Designing a nanobody against bacterial translation initiation factor IF-1

How does a binder grip a surface where oily side chains lie among charged ones? This site on bacterial translation initiation factor IF-1 mixes leucines, a proline and a tyrosine with glutamates and lysines, across strands and loops. Covering nonpolar groups is generally favorable, but polar groups pulled away from water need new partners.

The target sequence is: MAKQEEKLEVEGTVVEALPNTMFRVRLDTGHEVLAYLSGRMRKYYIRVLLGDRVRVEMSPYDLTRGRITYRYKKPSEE

The starting nanobody is: EVQLVESGGGLVQPGGSLRLSCAASGSISGVNFTAWYRQAPGKGRELVAGIFRSGGTDYADSVKGRFTISRDNAKNTLYLQMNSLRPEDTAVYYCAFVKVDPSRRILGIYWGQGTLVTVSS

Structure prediction before any mutation:
Amino acid sequence: MAKQEEKLEVEGTVVEALPNTMFRVRLDTGHEVLAYLSGRMRKYYIRVLLGDRVRVEMSPYDLTRGRITYRYKKPSEE
Amino acid sequence: EVQLVESGGGLVQPGGSLRLSCAASGSISGVNFTAWYRQAPGKGRELVAGIFRSGGTDYADSVKGRFTISRDNAKNTLYLQMNSLRPEDTAVYYCAFVKVDPSRRILGIYWGQGTLVTVSS
Repeated sequence: MAKQEEKLEVEGTVVEALPNTMFRVRLDTGHEVLAYLSGRMRKYYIRVLLGDRVRVEMSPYDLTRGRITYRYKKPSEE
Repeated sequence: EVQLVESGGGLVQPGGSLRLSCAASGSISGVNFTAWYRQAPGKGRELVAGIFRSGGTDYADSVKGRFTISRDNAKNTLYLQMNSLRPEDTAVYYCAFVKVDPSRRILGIYWGQGTLVTVSS
């Protein structure tokens, strides 16, 4: 049912780190979703921590889950 | 903001029909995708049917041929016509409206509080 061409993007803030590289993310829309790191982020050992700003990819066909595809650097990280 | 109110749920015999309504109030500018989801006891919320602003529709395999999603843009109302109901269709049905900007970024996700459908045999 879900189609790759229907992917949507949204930004959010990590509010809880969970086991197995899962995270609860509060989207800028005000909803929380369960999100997992993309395979590329895991492959390159990108750490995502509580409070990080992240980009989340979502399907309109599953609005309760998302995939973290990017971690925005904090101003102090350059 | 968008507020959504579902109605039309109830108790129905197997083989029966129901029509669900989802009335939207507030600003619907930018809503690109509207859908019905359902959640049976002890299970996750799953898509039943969705309709894009362009008119494109998708249905879960379990409801194809029995359910029809439609919308009335003048009334900002989303409908689900449910025919040939089965006990496994028993669930709380939720509508969802998704606002998206031209760059396919989500601006808002809005859920109703749900309407219960019970198909008893």

Nothing here has been measured, and all structures and outcomes come from computational prediction. Residues are numbered sequentially along each chain, without an antibody numbering scheme. Each design makes one mutation in the parent sequence, meaning the best design so far.

The first design carries I109W in CDR3, the nanobody's third binding loop, where the backbone of Ile109 hydrogen-bonds to target His31. Where does it stand relative to the parent sequence?

Result: Far behind in predicted binding. The variant has no reliable placement on the target. Tryptophan's broad, rigid rings may not fit the space available.

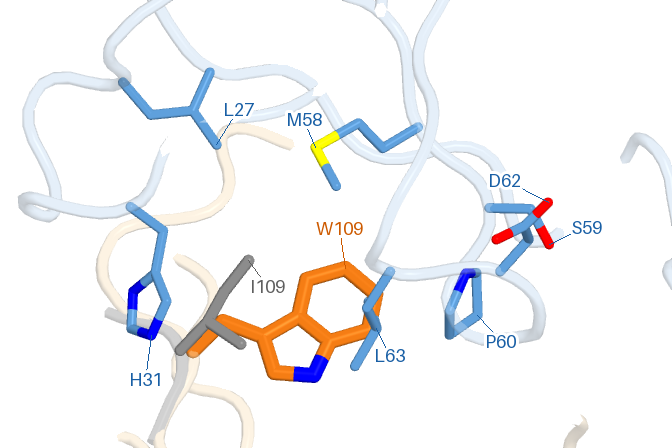
I109W laid onto the parent's pose near target His31, Met58 and Leu63, with the old side chain gray, the new one orange and target residues blue. Only one of the repeated predictions is pictured each time, with dashes for its possible hydrogen bonds; the description keeps to bonds found in a majority of the models.

Y110D puts an acid in place of CDR3 Tyr110, which has no consistent contact with the target. Is it likely to harm binding?

Result: Yes, the predicted harm is large. No convincing complex emerges, and direct contacts do not explain why. The tyrosine may support the shape of its own loop.

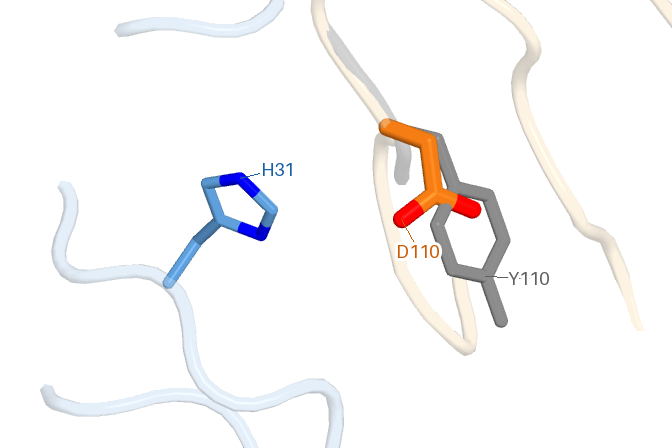
Y110D laid onto the parent's pose, with target His31.

In CDR2, Asp58 forms a salt bridge with target Lys3 and rests against target Tyr61. D58Q substitutes a longer, neutral amide. Which is expected to bind more strongly, variant or parent?

Result: The parent sequence is predicted to be stronger. The variant's binding geometry is uncertain, but glutamine's extra length may be awkward beside the target's tyrosine.

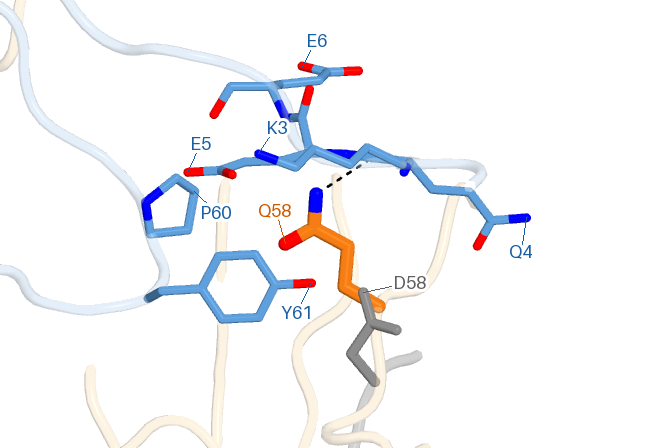
D58Q with nearby target residues, including Lys3, Pro60 and Tyr61.

Y110T gives binder Tyr110, still without a steady target partner, a small, uncharged replacement. Where does this design stand?

Result: Behind the parent sequence in the prediction, with no dependable pose. The setback is milder than with aspartate, which suggests that losing the ring is costly and that a negative charge may add to the cost.

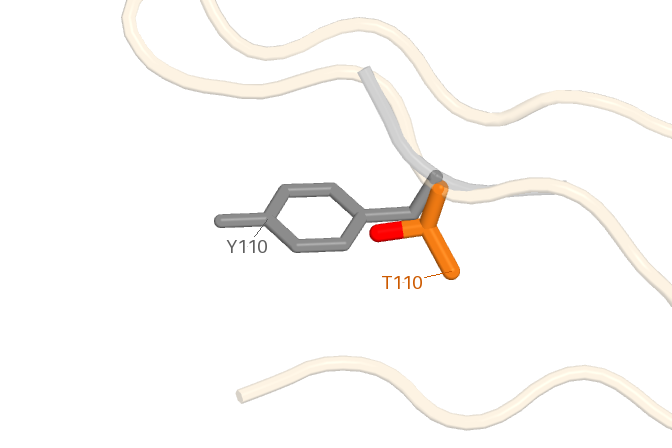
Y110T, with no target residue near enough to be drawn.

D58N replaces binder Asp58, the partner of target Lys3 and Tyr61, with an amide of nearly the same size. Is binding likely to suffer?

Result: No, it is predicted to improve, and this design becomes the parent sequence. Asn58 loses the salt bridge but stays against target Tyr61, while binder Tyr37 gains a hydrogen bond to the backbone of target Asp62. The salt bridge therefore seems dispensable. Since glutamine also removes the charge yet fares worse, the position probably suits a side chain that is both short and neutral.

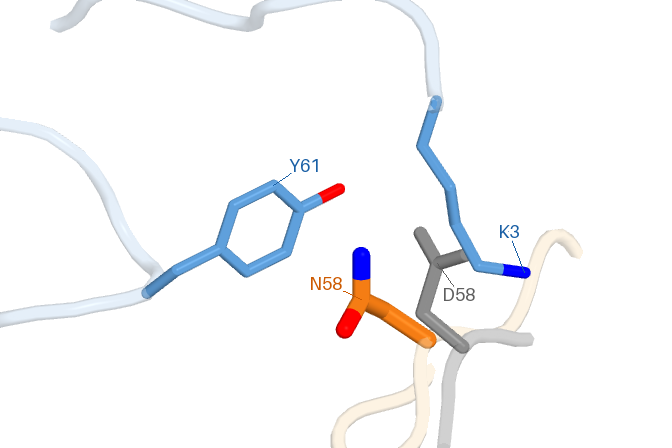
D58N with target Lys3 and Tyr61.

F33Y adds a hydroxyl to CDR1 Phe33, whose ring lies against target Pro60 and Tyr61. Which should bind more strongly, variant or parent?

Result: The parent sequence, by a wide predicted margin. The variant cannot be placed with confidence. Its hydroxyl may crowd the interface or be buried without a hydrogen-bond partner.

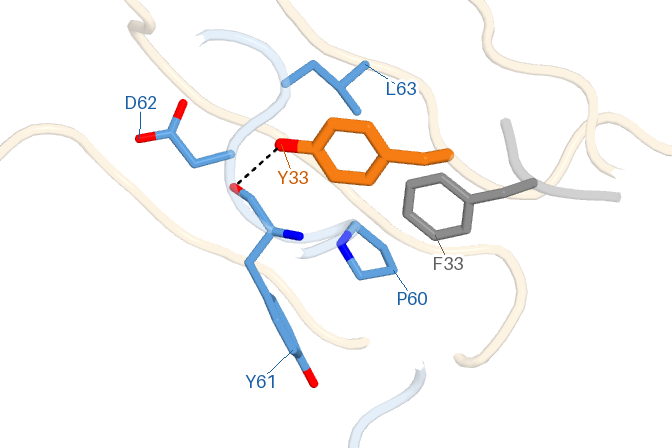
F33Y with target Pro60, Tyr61, Asp62 and Leu63.

I109F brings a phenyl ring to binder position 109, where isoleucine now touches target Leu63 and keeps its backbone hydrogen bond to target His31. How does this design compare?

Result: It falls far behind in predicted binding, without a settled pose. Taken with tryptophan, this suggests that rigid aromatic bulk fits poorly here.

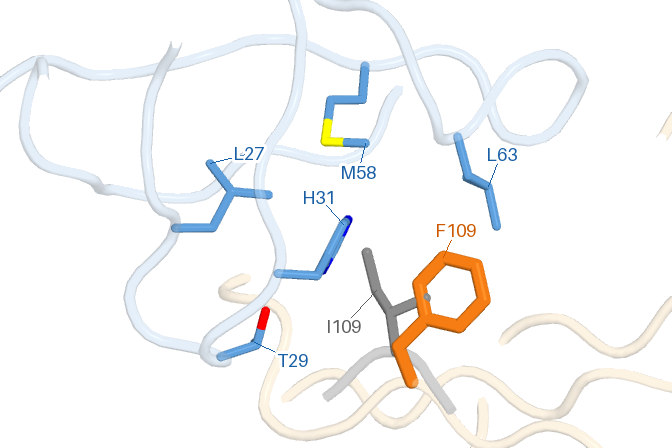
I109F with target Leu27, Thr29, His31, Met58 and Leu63.

CDR3 Ile106 nestles against target Leu8, Val10 and Met58, and its backbone hydrogen-bonds to that of target Glu9. I106V shortens it by one carbon. Is that likely to be harmful?

Result: Yes, predicted binding is far worse, and no clear bound arrangement remains. Isoleucine's full reach may be needed to fill this nonpolar patch and steady the backbone pairing.

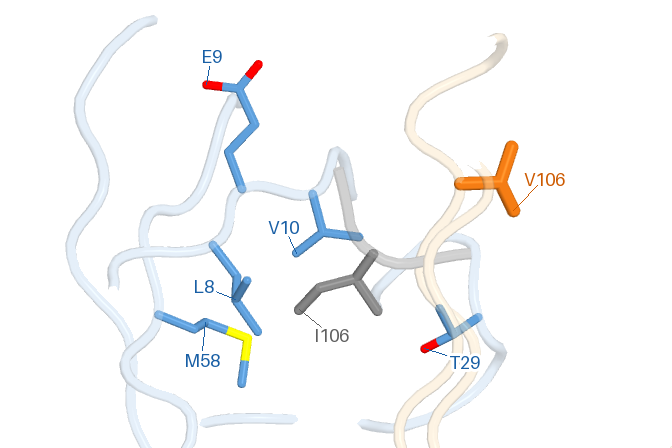
I106V laid onto the parent's pose near target Leu8, Glu9, Val10 and Met58.

R104W exchanges a positive charge for an aromatic side chain in CDR3. On the target, binder Arg104 touches Glu6 and Leu8, hydrogen-bonds to the Lys7 backbone and pairs backbone to backbone with Glu9. Which version should bind more strongly?

Result: Neither, as they look equivalent in the prediction, so arginine stays. Trp104 keeps the contacts with target Leu8 and Glu9 but not the others. Binder Val100 also loses touch with target Leu8, and binder Ile106 with target Met58. The preserved backbone pairing may matter more than the side chain.

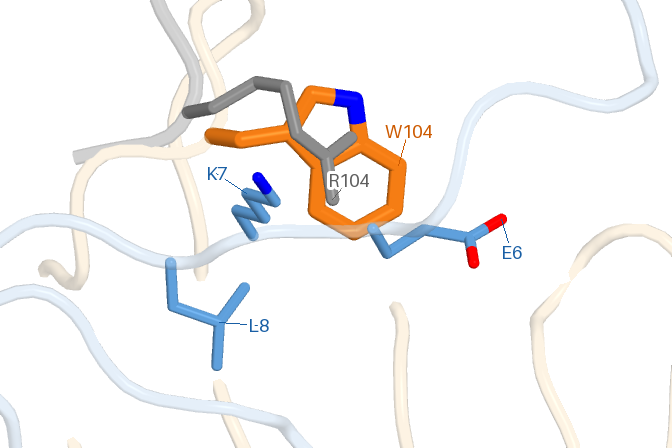
R104W with target Glu6, Lys7 and Leu8.

CDR2 Phe52 presses against target Glu6, Pro60 and Tyr61. F52S replaces it with a small polar residue. Where does this design stand relative to the parent sequence?

Result: Far ahead in predicted binding, so F52S is carried forward alongside D58N. Ser52 only grazes target Glu6 and Tyr61. Binder Phe33 now reaches target Glu6 and Leu8 and leaves Tyr61. Binder Tyr37 loses its hydrogen bond to the target Pro60 backbone, and binder Arg105 its salt bridge with target Glu11. Removing one ring plausibly lets the ring of Phe33 settle into a better position, outweighing those losses.

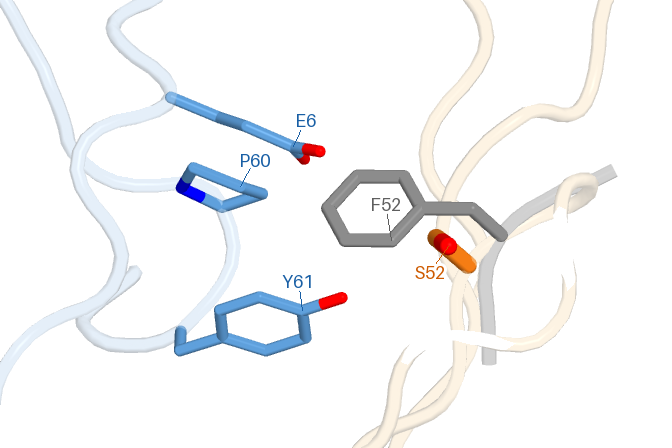
F52S with target Glu6, Pro60 and Tyr61.

G108P puts proline in place of CDR3 Gly108, which just brushes target Thr29. Is it likely to harm binding?

Result: Yes, a large loss is predicted, and the pose becomes uncertain. Proline restricts backbone angles and lacks an amide hydrogen, so it may prevent a loop shape that glycine allows.

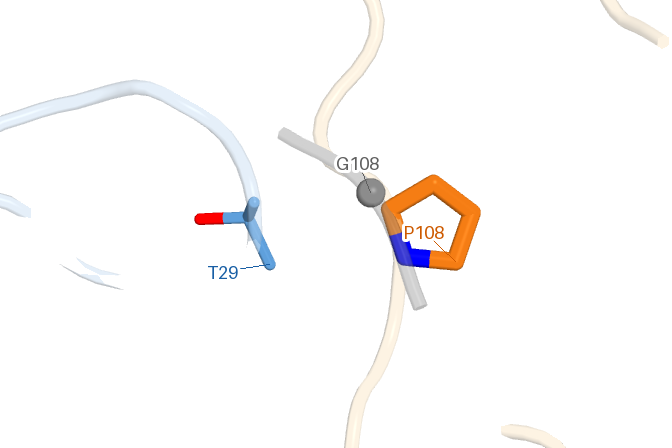
G108P with target Thr29.

R104K keeps the charge of binder Arg104, which currently touches target Leu8 and hydrogen-bonds to the backbones of target Lys7 and Glu9. Which should bind more strongly, variant or parent?

Result: Neither has a predicted edge, and the parent sequence is kept. Lys104 trades the target Lys7 and Leu8 contacts for a salt bridge with target Glu6. The backbone bond to Glu9 survives again, consistent with its being the main contribution here.

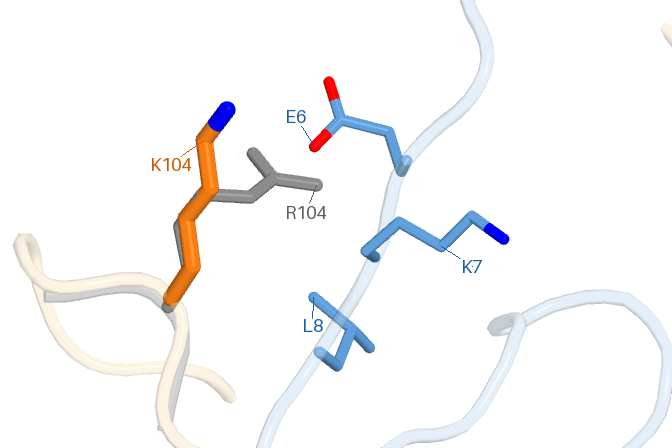
R104K with target Glu6, Lys7 and Leu8.

I109M swaps binder Ile109, now lying against target His31 and Leu63, for an unbranched side chain. Where does this design stand?

Result: Level with the parent sequence in predicted binding, and it is not adopted. Met109 touches target Leu27, Thr29, His31, Met58 and Leu63, with a backbone hydrogen bond to His31. Binder Arg104 gains a hydrogen bond to the target Glu5 backbone and binder Arg105 a salt bridge with target Glu9, while binder Phe33 loses target Glu6. Methionine probably bends to fit where rings cannot, though its wider contact brings no clear gain.

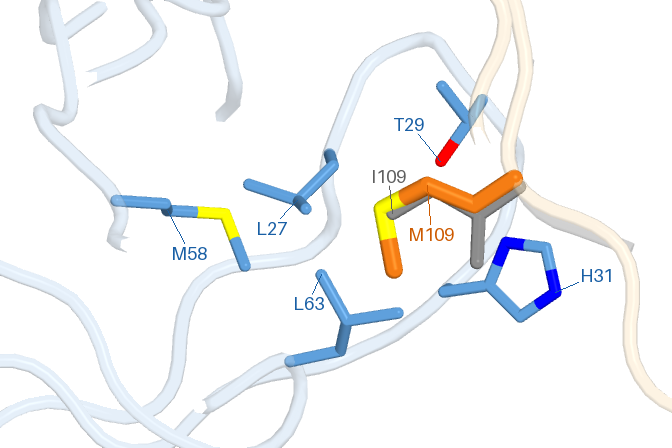
I109M with target Leu27, Thr29, His31, Met58 and Leu63.

F33R introduces a positive charge where binder Phe33 meets target Glu6, Leu8 and Pro60. Is binding likely to suffer?

Result: Yes, severely, according to the prediction, which yields no trustworthy pose. Any attraction to the glutamate seems unable to replace a ring against leucine and proline.

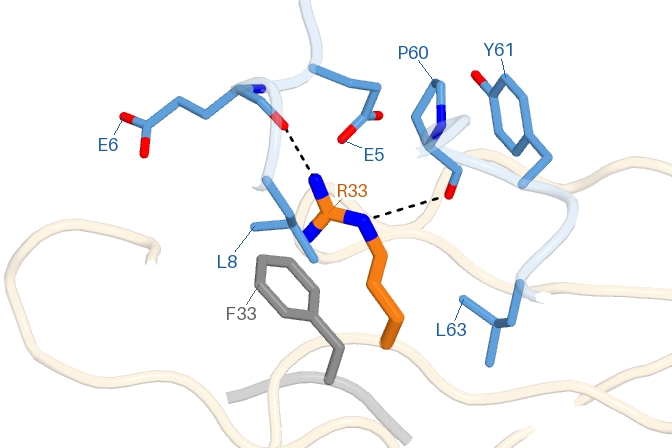
F33R with nearby target residues, including Glu6, Leu8 and Pro60.

Y59R places arginine at CDR2 Tyr59, which makes only glancing contact with target Met1. Which version should bind more strongly?

Result: They look equivalent in predicted strength, so tyrosine stays. Arg59 has no lasting target contact, while binder Arg104 gains one with target Glu6. Position 59 probably lies too far toward the edge to matter much.

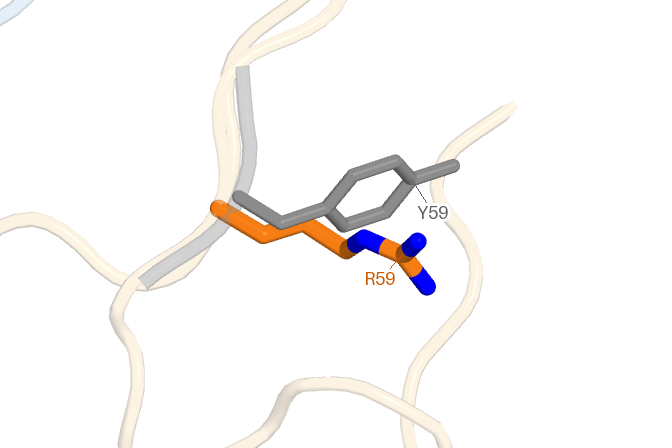
Y59R, with no target residue near enough to be drawn.

F33I replaces the ring of binder Phe33, against target Glu6, Leu8 and Pro60, with a branched nonpolar side chain. Where does this design stand?

Result: Far behind the parent sequence in predicted binding. Ile33 reaches only target Pro60, and binder Tyr37 loses its hydrogen bond to the target Asp62 backbone, although binder Arg104 gains contact with target Glu6. Being nonpolar is apparently insufficient without phenylalanine's shape and reach.

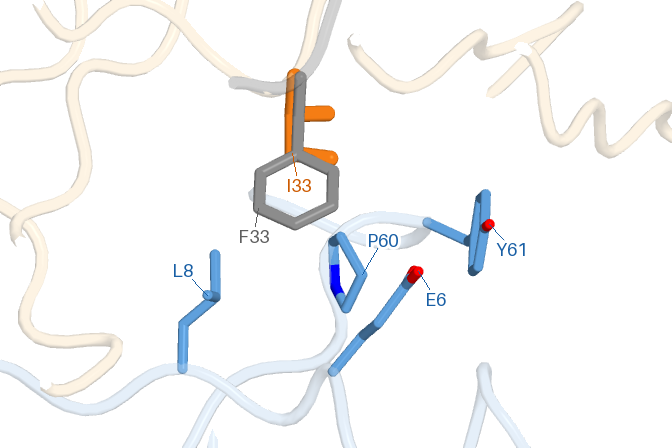
F33I with target Glu6, Leu8, Pro60 and Tyr61.

The best design overall combines D58N and F52S. It is predicted to bind far better than the starting nanobody, with moderate confidence in the modelled interface.

Its sequence is: EVQLVESGGGLVQPGGSLRLSCAASGSISGVNFTAWYRQAPGKGRELVAGISRSGGTNYADSVKGRFTISRDNAKNTLYLQMNSLRPEDTAVYYCAFVKVDPSRRILGIYWGQGTLVTVSS

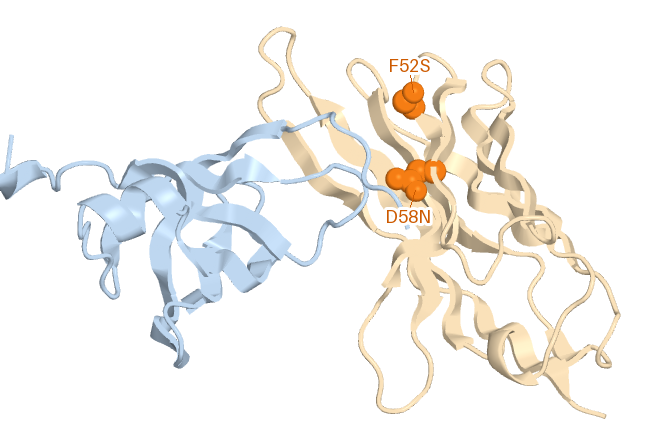
The whole final complex, with the target pale blue, the binder pale orange and the F52S and D58N side chains as orange spheres.

What, then, does this target want from a binder? The predictions favor closely fitted nonpolar side chains: phenylalanine at binder position 33 against target Leu8 and Pro60, isoleucine at 106 against target Leu8, Val10 and Met58, and isoleucine or methionine at 109 beside target His31 and Leu63. Binder positions 104 and 106 pair with the backbone of target Glu9, and 104 accepts arginine, lysine or tryptophan. Binder Tyr37, Val98 and Trp111 also surround target Leu63, though no mutation tests them.

Near target Tyr61, the predictions favor small, neutral polar residues, with serine at binder position 52 and asparagine at 58. They disfavor tyrosine, arginine or isoleucine at 33, glutamine at 58, valine at 106, proline at 108 and aromatic rings at 109. They also favor keeping binder Tyr110, even though it has no steady contact with the target.